Recognition of Ribosomal Protein eL30 by a Helical Minibinder

A single glutamate sits among lysines and arginines, and it is the only acidic residue in this site. The protein is eL30 from Amniota, a component of the large ribosomal subunit, and the binder is a 73-residue helical minibinder. No laboratory affinity measurement supports what follows: the structures and the binding outcomes are all computed.

Target: MVAAKKTKKSLESINSRLQLVMKSGKYVLGYKQTLKMIRQGKAKLVILANNCPALRKSKIEYYTMLAKTGVHHYSGNNIELGTACGKYYRVCTLAIIDPGDSDIIRSMPEQTGEK
Starting binder: DDDEEEMEELIEDLTAPGPPAYPMIRFLAQSLGRRDPEVLRKFIRFLRRLLETKGDKLSPETVEAIRRVLDEI

Predicted complex (target, then binder):
């Protein structure tokens, strides 16, 4: 048996970690509020739906680069992300201010920022 | 179109007091080129239209930033 390729696979739900943020942490939902929190340096992690418009993604990328904020590209669309947040509406973009009891920030396999 | 709506929202960023426009516009052009060249083409058209229709309402620094990016691509 050759050594298995060491691929870190997280199948456990980012949705579960996100739900814990919704219960125990602080966050904002929506593009304008997310951008505001990034600019103020309050955002610890930003999550983008896979159907977020390209210009919005690029603008978020710019401001998160300046603020050194981590970004997660959620695999689902804005309906799926909204459901994951426990909402009955679409969520295209969100920012986590305080993860609370969730390990969502520590569990991110690829992040562009740490602060 | 969501792209066109988001393009119009850029006017707020371009007219806000604060950081220089050029690094942002250049970054957006480069990022859009990687993500979606069709959206980059819409972005370029938007910048040209903005200069033609509202150029005298933009600060000289913003106009120069837009012109620089358009010349570079």
């Amino acid at each position: 048996m050759v050594a298995a390729k060491k691929t870190k696979k997280s199948l456990e739900s980012i949705n579960s970690r996100l739900q814990l943020v919704m219960k125990s942490g602080k966050y904002v939902l929506g593009y304008k509020q997310t951008l505001k929190m990034i600019r103020q340096g309050k955002a610890k992690l930003v999550i983008l739906a896979n159907n977020c418009p390209a210009l919005r993604k690029s603008k978020i990328e710019y401001y998160t680069m300046l603020a050194k904020t981590g970004v997660h590209h959620y695999s689902g669309n804005n309906i799926e992300l909204g459901t994951a947040c426990g909402k009955y509406y679409r969520v295209c973009t969100l920012a986590i201010i305080d993860p609370g009891d969730s390990d969502i920030i520590r569990s991110m396999p690829e992040q562009t920022g740490e602060k | 179109d969501d792209d066109e709506e988001e393009m119009e929202e850029l006017i707020e960023d371009l007219t806000a007091p604060g950081p220089p426009a050029y690094p942002m516009i250049r970054f957006l052009a480069q990022s859009l080129g990687r993500r979606d060249p069709e959206v980059l083409r819409k972005f370029i058209r938007f910048l040209r239209r903005l200069l033609e229709t509202k150029g005298d309402k933009l600060s000289p620094e913003t106009v120069e930033a837009i012109r620089r990016v358009l010349d570079e691509i």

The glutamate is target Glu61. Around it lie target Lys57, Lys59 and Arg56, the small hydrophobic patch of Ala54 and Leu55, and the side chains of Tyr62 and Met65. In the starting binder, helix 1 brings acidic residues to the basic groups. Helix 2 supplies Phe27 against Glu61, Tyr62 and Met65, Leu32 against Ala54, Leu55 and Ser58, and Arg35 near Lys57, Ser58 and Glu61. This binder is the first template. Each mutant below is compared with the template of the moment, which changes only when a mutant is predicted to bind better.

1. The first mutant is D13A + F27M + L32P + R35Y. In the template, binder Asp13 forms salt bridges with target Arg39 and Lys59, and Phe27 packs on Glu61, Tyr62 and Met65. Leu32 lies on Ala54, Leu55 and Ser58, while Arg35 packs on Lys57, hydrogen-bonds to Ser58 and pairs with Glu61. Once D13A + F27M + L32P + R35Y is in the sequence, affinity is predicted to be much lower, so the template stands. The model offers no reliable placement for the new side chains. A likely contributor is L32P, since proline disrupts the middle of a helix, but the four mutations cannot be separated.

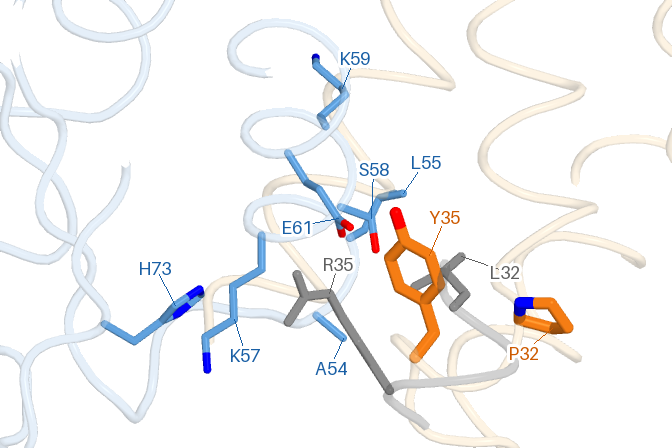
Close-up of R35Y and L32P, laid onto the earlier design's pose, with the old side chains gray, the new ones orange and target residues including Leu55, Lys57, Ser58 and Glu61 blue. In every panel, a dashed line is a polar contact in that particular model; the text counts only contacts that most of the models share.

2. The next mutant is M7R + F27L + L28I + L32Q. Binder Met7 packs on target Leu55, and Leu28 on Leu55, Ser58 and Lys59; Phe27 and Leu32 hold the contacts already described. It is binding to the target that is assessed here, and the variant is predicted to bind far less strongly than the template, which is retained. Again no trustworthy pose is available, so new contacts cannot be read. One inference is that M7R and L32Q put charge and polarity where the binder had offered hydrophobic side chains to Leu55.

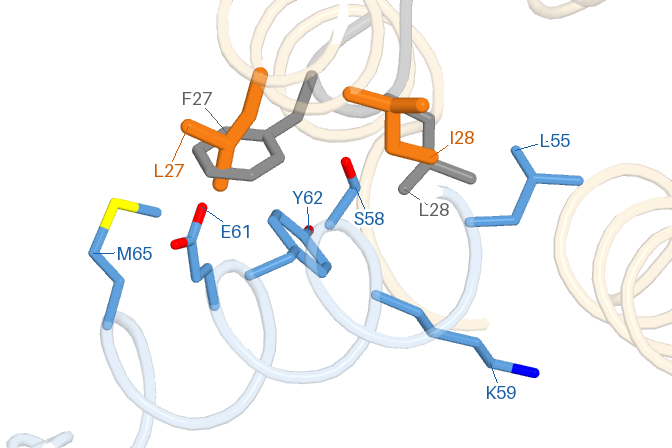
Close-up of F27L and L28I beside target Leu55, Ser58, Lys59, Glu61, Tyr62 and Met65.

3. This mutant carries E9G + M24A. Binder Glu9, on helix 1, forms a salt bridge with target Arg56; Met24, at the start of helix 2, packs on Tyr62. It is E9G + M24A that is being evaluated, and the resulting binder is predicted to be a looser binder of the target than the template, which does not change. Gly9 makes no lasting contact, whereas Ala24 still packs on Tyr62. The probable cost is the lost acidic partner for Arg56, though the smaller side chain at 24 may share in it.

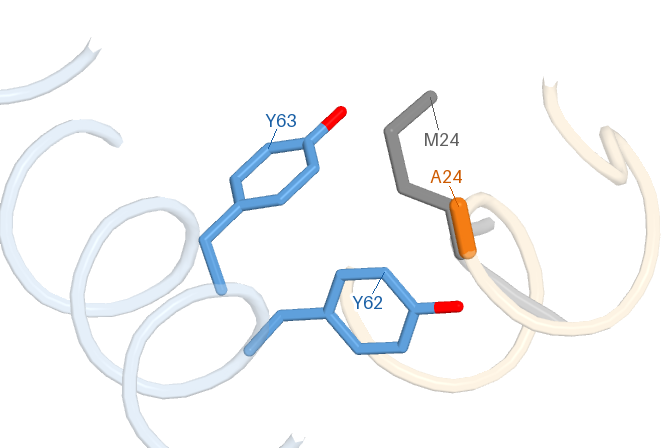
Close-up of M24A beside target Tyr62 and Tyr63.

4. Here the mutations are F27M + D36N. Phe27 packs on target Glu61, Tyr62 and Met65, while Asp36, in the loop after helix 2, makes only marginal contact with Ala54. Curator note — with F27M + D36N in place, the binder plausibly binds the target much worse, according to the prediction, and neither mutation is kept. Met27 still reaches Tyr62 and Met65 but not Glu61, and Asn36 sits much as Asp36 did. Leu32 also loses Ser58, and Val39 loses Ala54. Methionine's lack of an aromatic ring may matter, but D36N is not excluded as a cause.

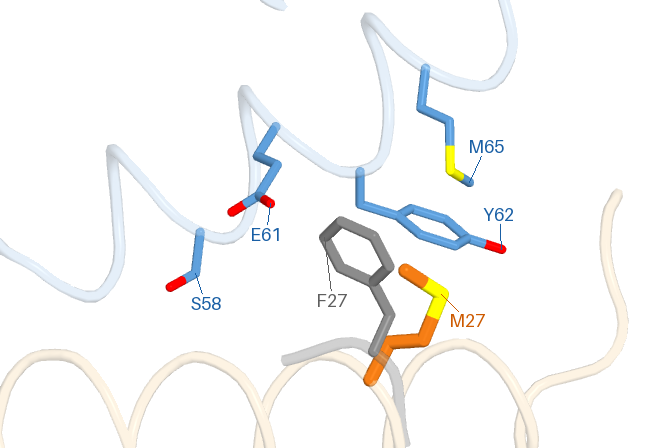
Close-up of F27M beside target Ser58, Glu61, Tyr62 and Met65.

5. The mutant is D2Q + L32K + R34N + V39A. Asp2 has no steady contact with the target; Leu32 covers Ala54, Leu55 and Ser58; Arg34 forms a salt bridge with Glu61; and Val39, on helix 3, packs on Ala54. Once D2Q + L32K + R34N + V39A is in the sequence, affinity is expected to be much lower, and the template remains in use. The pose is too uncertain to show what replaces these contacts. L32K plausibly hurts by placing a positive charge against a hydrophobic patch, but it is one change of four.

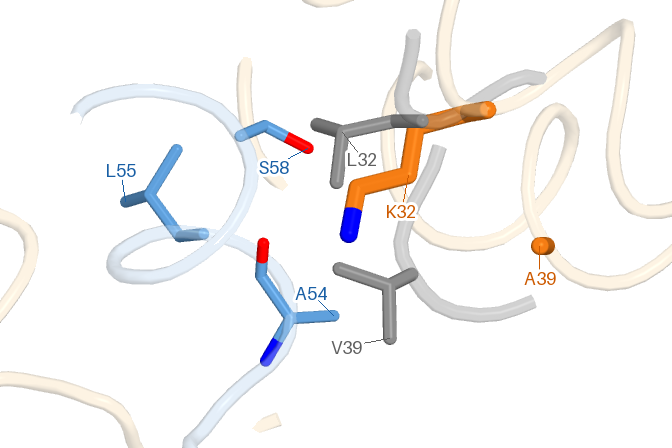
Close-up of L32K and V39A beside target Ala54, Leu55 and Ser58.

6. This mutant combines D2E + E6D + D13E + R35Y. Asp2 is still without a steady contact. Glu6 packs on target Leu55 and Arg56 and forms a salt bridge with Arg56, Asp13 pairs with Arg39 and Lys59, and Arg35 meets Lys57, Ser58 and Glu61. Binding to the target is again what is assessed, and the variant is predicted to bind more strongly than the template. All four mutations are carried forward in a new template. Glu2 grazes Pro53, and Asp6 keeps its predecessor's contacts. Glu13 holds Lys59 and adds a hydrogen bond to Tyr63, but gives up Arg39. Tyr35 packs on Lys57 alone, and Glu9 now pairs with Lys32 instead of Arg56. R35Y may help by removing a positive charge beside Lys57; the mutations are not tested separately.

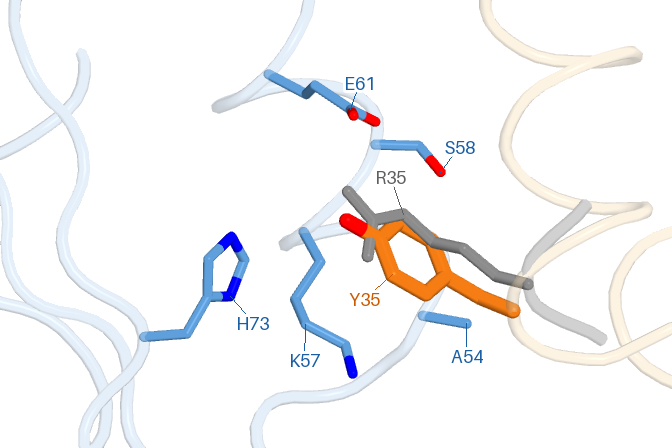
Close-up of R35Y beside target Ala54, Lys57, Ser58, Glu61 and His73.

7. The mutations are P23N + Y35F. Pro23 lies at the edge of the interface, just reaching target Tyr62, and Tyr35 packs on Lys57. It is P23N + Y35F that is being evaluated, and the resulting binder is predicted to be a much looser binder of the target than the template, which is kept. No dependable pose shows how Asn23 or Phe35 sits. Y35F removes only a hydroxyl group, so the loss may reflect a need for polarity there, but P23N could equally be responsible.

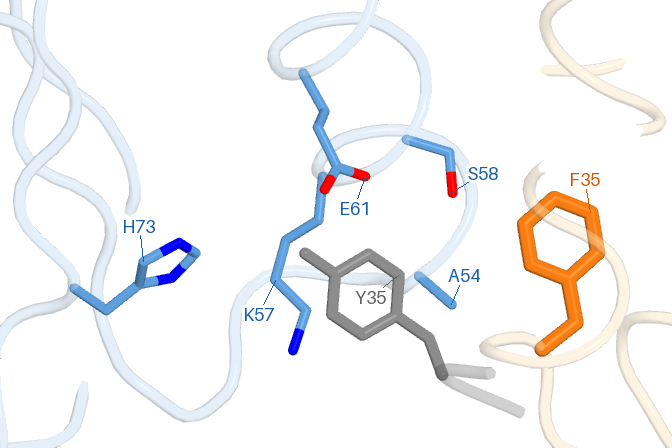
Close-up of Y35F, laid onto the earlier design's pose, beside target Lys57, Ser58 and Glu61.

8. This mutant has E2D + D6E + F27L + D36N. Glu2 grazes target Pro53, Asp6 packs on Leu55 and Arg56 and pairs with Arg56, Phe27 contacts Glu61, Tyr62 and Met65, and Asp36 skims Ala54. Curator note — with E2D + D6E + F27L + D36N in place, the binder plausibly binds the target much worse, as modelled, and the template holds. Asp2 loses its slight contact. Glu6 exchanges Arg56 for a salt bridge with Lys59 and a hydrogen bond to Tyr31. Leu27 keeps Tyr62 and Met65 but not Glu61, and Leu10 now packs on Lys59. Leucine is smaller than phenylalanine and not aromatic, which may account for part of the loss.

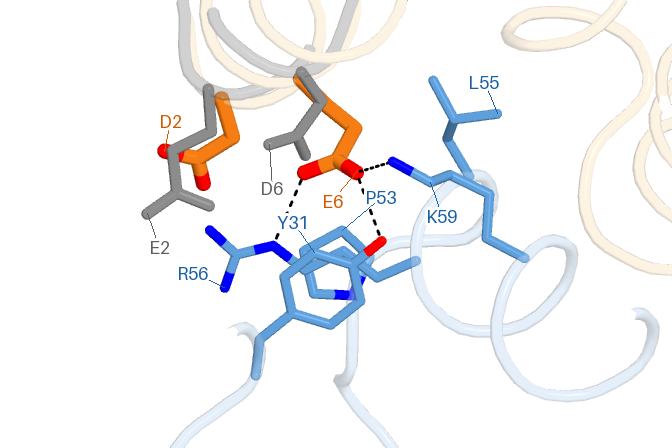
Close-up of D6E and E2D beside target Tyr31, Pro53, Leu55, Arg56 and Lys59.

9. Two mutations are made, D3F + S31T. Asp3, near the start of helix 1, has no steady contact with the target; Ser31, on helix 2, hydrogen-bonds to Ser58 and Glu61. Once D3F + S31T is in the sequence, affinity is predicted to be higher, and both mutations enter the template. Phe3 packs on Leu55, while Thr31 keeps the hydrogen bond to Ser58 but not the one to Glu61. Glu13 regains Arg39, Met24 reaches Lys59 and Phe43 packs on Leu55, though Asp6 leaves Leu55. The gain probably owes something to a hydrophobic side chain meeting Leu55, but the pair is not separated.

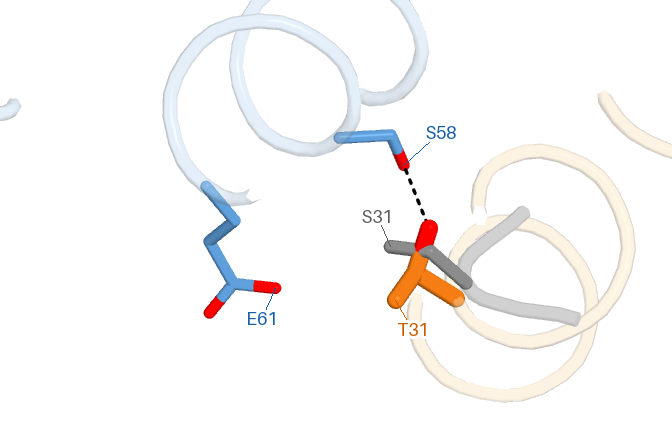
Close-up of S31T beside target Ser58 and Glu61.

10. The mutant is L32K + Y35V. Leu32 packs on target Ala54, Leu55 and Ser58; in this template, Tyr35 packs on Lys57 and hydrogen-bonds to Glu61. The variant, assessed for binding to the target, is predicted to bind far less strongly than the template, which stays in place. The model settles on no clear pose. Valine cannot make tyrosine's side-chain hydrogen bond, and lysine brings charge to a hydrophobic patch; either could plausibly contribute.

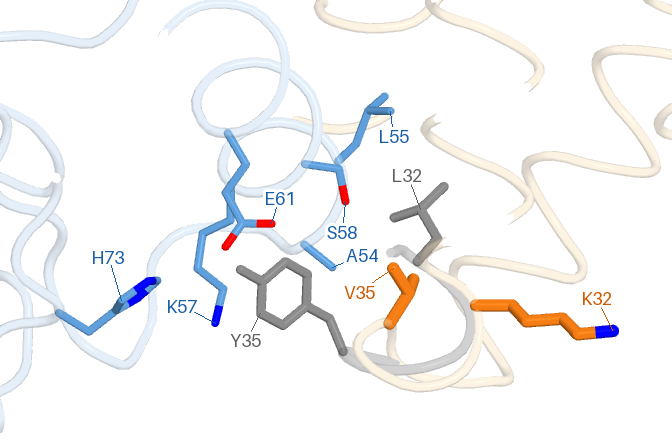
Close-up of Y35V and L32K, laid onto the earlier design's pose, beside target Ala54, Leu55, Lys57, Ser58 and Glu61.

11. The mutations are F3S + E9R + F27W + F43Y. Phe3 and Phe43 both pack on target Leu55, Glu9 forms a salt bridge with Lys32, and Phe27 packs on Glu61, Tyr62 and Met65. It is this combination that is being evaluated, and the resulting binder is predicted to be a much looser binder of the target than the template. None of it is retained. Ser3 and Tyr43 make no steady contact, and Arg9 lies near Lys32. Trp27 keeps all of Phe27's contacts and adds a hydrogen bond to the backbone of Ser58. Repulsion between Arg9 and Lys32 is a likely part of the cost.

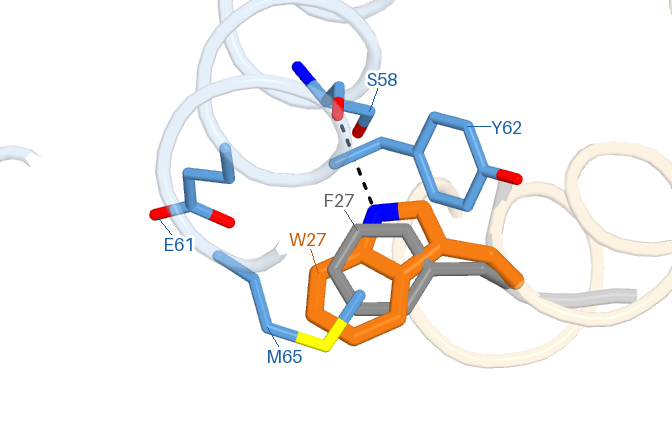
Close-up of F27W beside target Ser58, Glu61, Tyr62 and Met65.

12. This mutant is E13I + P23I + F27Y + Y35F. Glu13 forms salt bridges with target Arg39 and Lys59 and a hydrogen bond to Tyr63. Pro23 brushes Tyr62, Phe27 packs on Glu61, Tyr62 and Met65, and Tyr35 packs on Lys57 and hydrogen-bonds to Glu61. Curator note — with these four mutations in place, the binder plausibly binds the target much worse, by prediction, and the template is unchanged. Ile13 retains only packing on Tyr63. Ile23 and Tyr27 keep the contacts of the residues they replace, and Phe35 packs more widely, on Ala54, Lys57, Ser58 and Glu61. The missing charge at 13 is a plausible cause; the packing at 27 and 35 does not explain the loss.

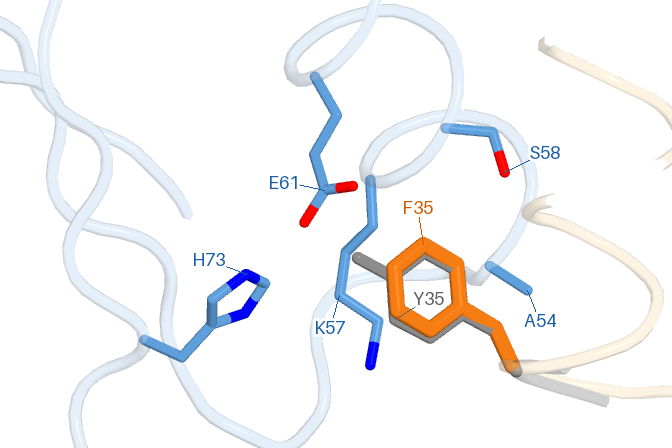
Close-up of Y35F beside target Ala54, Lys57, Ser58, Glu61 and His73.

13. Two acids are shortened, E9D + E13D. Glu9 pairs with target Lys32; Glu13 pairs with Arg39 and Lys59 and hydrogen-bonds to Tyr63. Once E9D + E13D is in the sequence, affinity is predicted to be essentially unchanged, and the template is left as it is. Asp9 and Asp13 preserve every salt bridge, and only the hydrogen bond to Tyr63 disappears. The likely reason is that the negative charge survives at both positions.

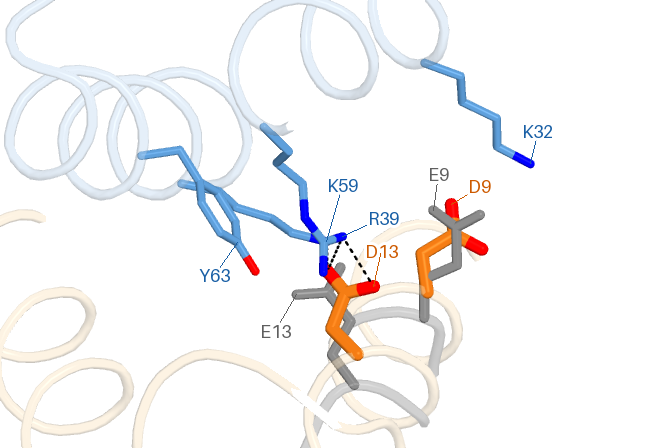
Close-up of E13D and E9D beside target Lys32, Arg39, Lys59 and Tyr63.

14. The mutant is E9L + E13M + F27M + T31V. Glu9 and Glu13 make the salt bridges just described, Phe27 covers Glu61, Tyr62 and Met65, and Thr31 hydrogen-bonds to Ser58. Assessed for binding to the target, the variant is predicted to bind far less strongly than the template, and no mutation is adopted. The new contacts cannot be read with confidence. Losing two negative charges that face basic residues is a reasonable partial explanation, with F27M and T31V also possible contributors.

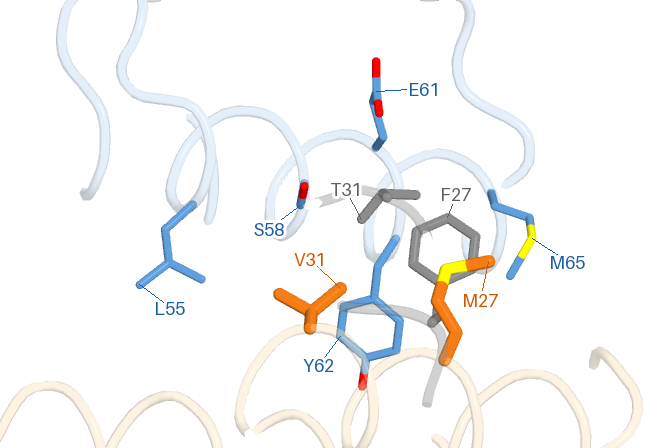
Close-up of F27M and T31V beside target Leu55, Ser58, Glu61, Tyr62 and Met65.

15. Here the mutations are L32I + K54I. Leu32 packs on target Ala54, Leu55 and Ser58, while Lys54, on helix 3, has no steady contact. It is L32I + K54I that is being evaluated, and the resulting binder is predicted to be about as tight a binder of the target as the template, which is not replaced. Ile32 keeps the same packing, and its backbone hydrogen-bonds to Ser58; Ile54 remains without a steady contact. Isoleucine and leucine are alike in size and hydrophobicity, which probably explains the similar result.

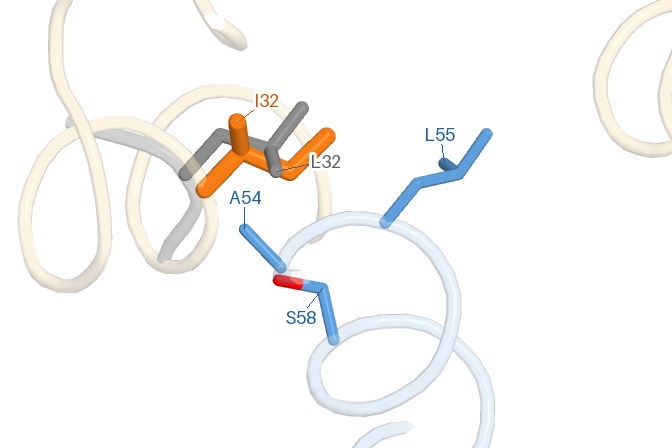
Close-up of L32I beside target Ala54, Leu55 and Ser58.

16. This mutant is D6Q + F27Y + Y35R + F43W. Asp6 packs on and pairs with target Arg56, Phe27 contacts Glu61, Tyr62 and Met65, Tyr35 meets Lys57 and Glu61, and Phe43 packs on Leu55. Curator note — with D6Q + F27Y + Y35R + F43W in place, the binder plausibly binds the target much worse, on the computed ranking, so the template stays. Gln6 packs on Leu55 and Arg56 without a salt bridge. Tyr27 keeps its packing and adds a hydrogen bond to Glu61, and Trp43 still packs on Leu55. Arg35 pairs with Glu61 and hydrogen-bonds to Ser58, but crowds Lys57 with like charge, a probable part of the penalty.

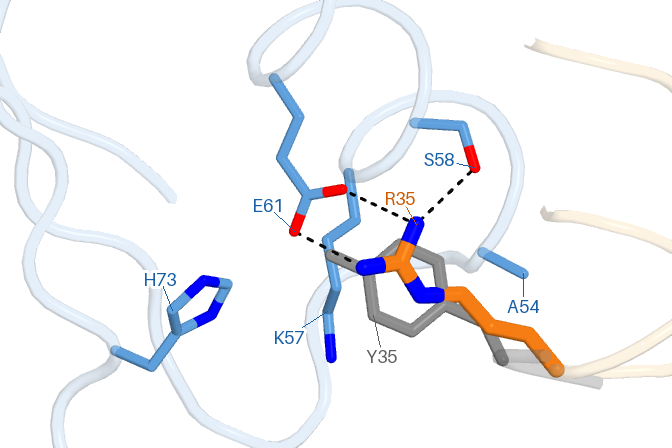
Close-up of Y35R beside target Ala54, Lys57, Ser58, Glu61 and His73.

The best design overall is the mutant of paragraph 9, which joins D3F + S31T to the earlier D2E + E6D + D13E + R35Y. It is predicted to bind far more strongly than the starting binder.

Final binder: DEFEEDMEELIEELTAPGPPAYPMIRFLAQTLGRYDPEVLRKFIRFLRRLLETKGDKLSPETVEAIRRVLDEI

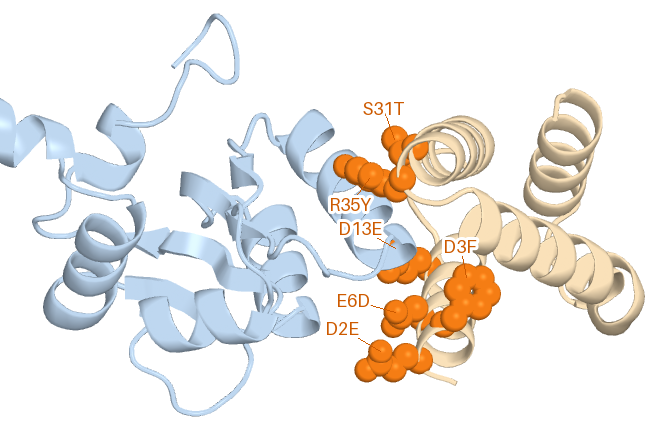
The whole final complex, with the target pale blue, the binder pale orange and the side chains that differ from the start shown as orange spheres.

What this target wants from a binder

The predictions favor an acidic helix 1. Positions 9 and 13 should carry glutamate or aspartate to meet target Lys32, Arg39 and Lys59; every mutant with a neutral or basic residue at either position is predicted to be worse, always alongside other changes. Position 6 also appears to suit an acid facing Arg56, on thinner evidence.

On helix 2, phenylalanine at 27 is the choice to keep against Glu61, Tyr62 and Met65. Methionine, leucine, tyrosine and tryptophan all appear only in much weaker mutants, even where the packing survives, although none is tested alone. Position 32 calls for leucine or isoleucine over Ala54 and Leu55; proline, glutamine and lysine are best avoided. Tyrosine at 35 is present in both improved templates, while phenylalanine, valine and a return to arginine accompany large losses. Threonine at 31 is acceptable, but its own effect is unresolved.

Leu55 also receives Phe3 and Phe43, so hydrophobic side chains are favored there, with the benefit of each still unproven. Above all, the predictions advise against placing positive charge near the target's lysines, or charge of any kind on the Ala54 and Leu55 patch.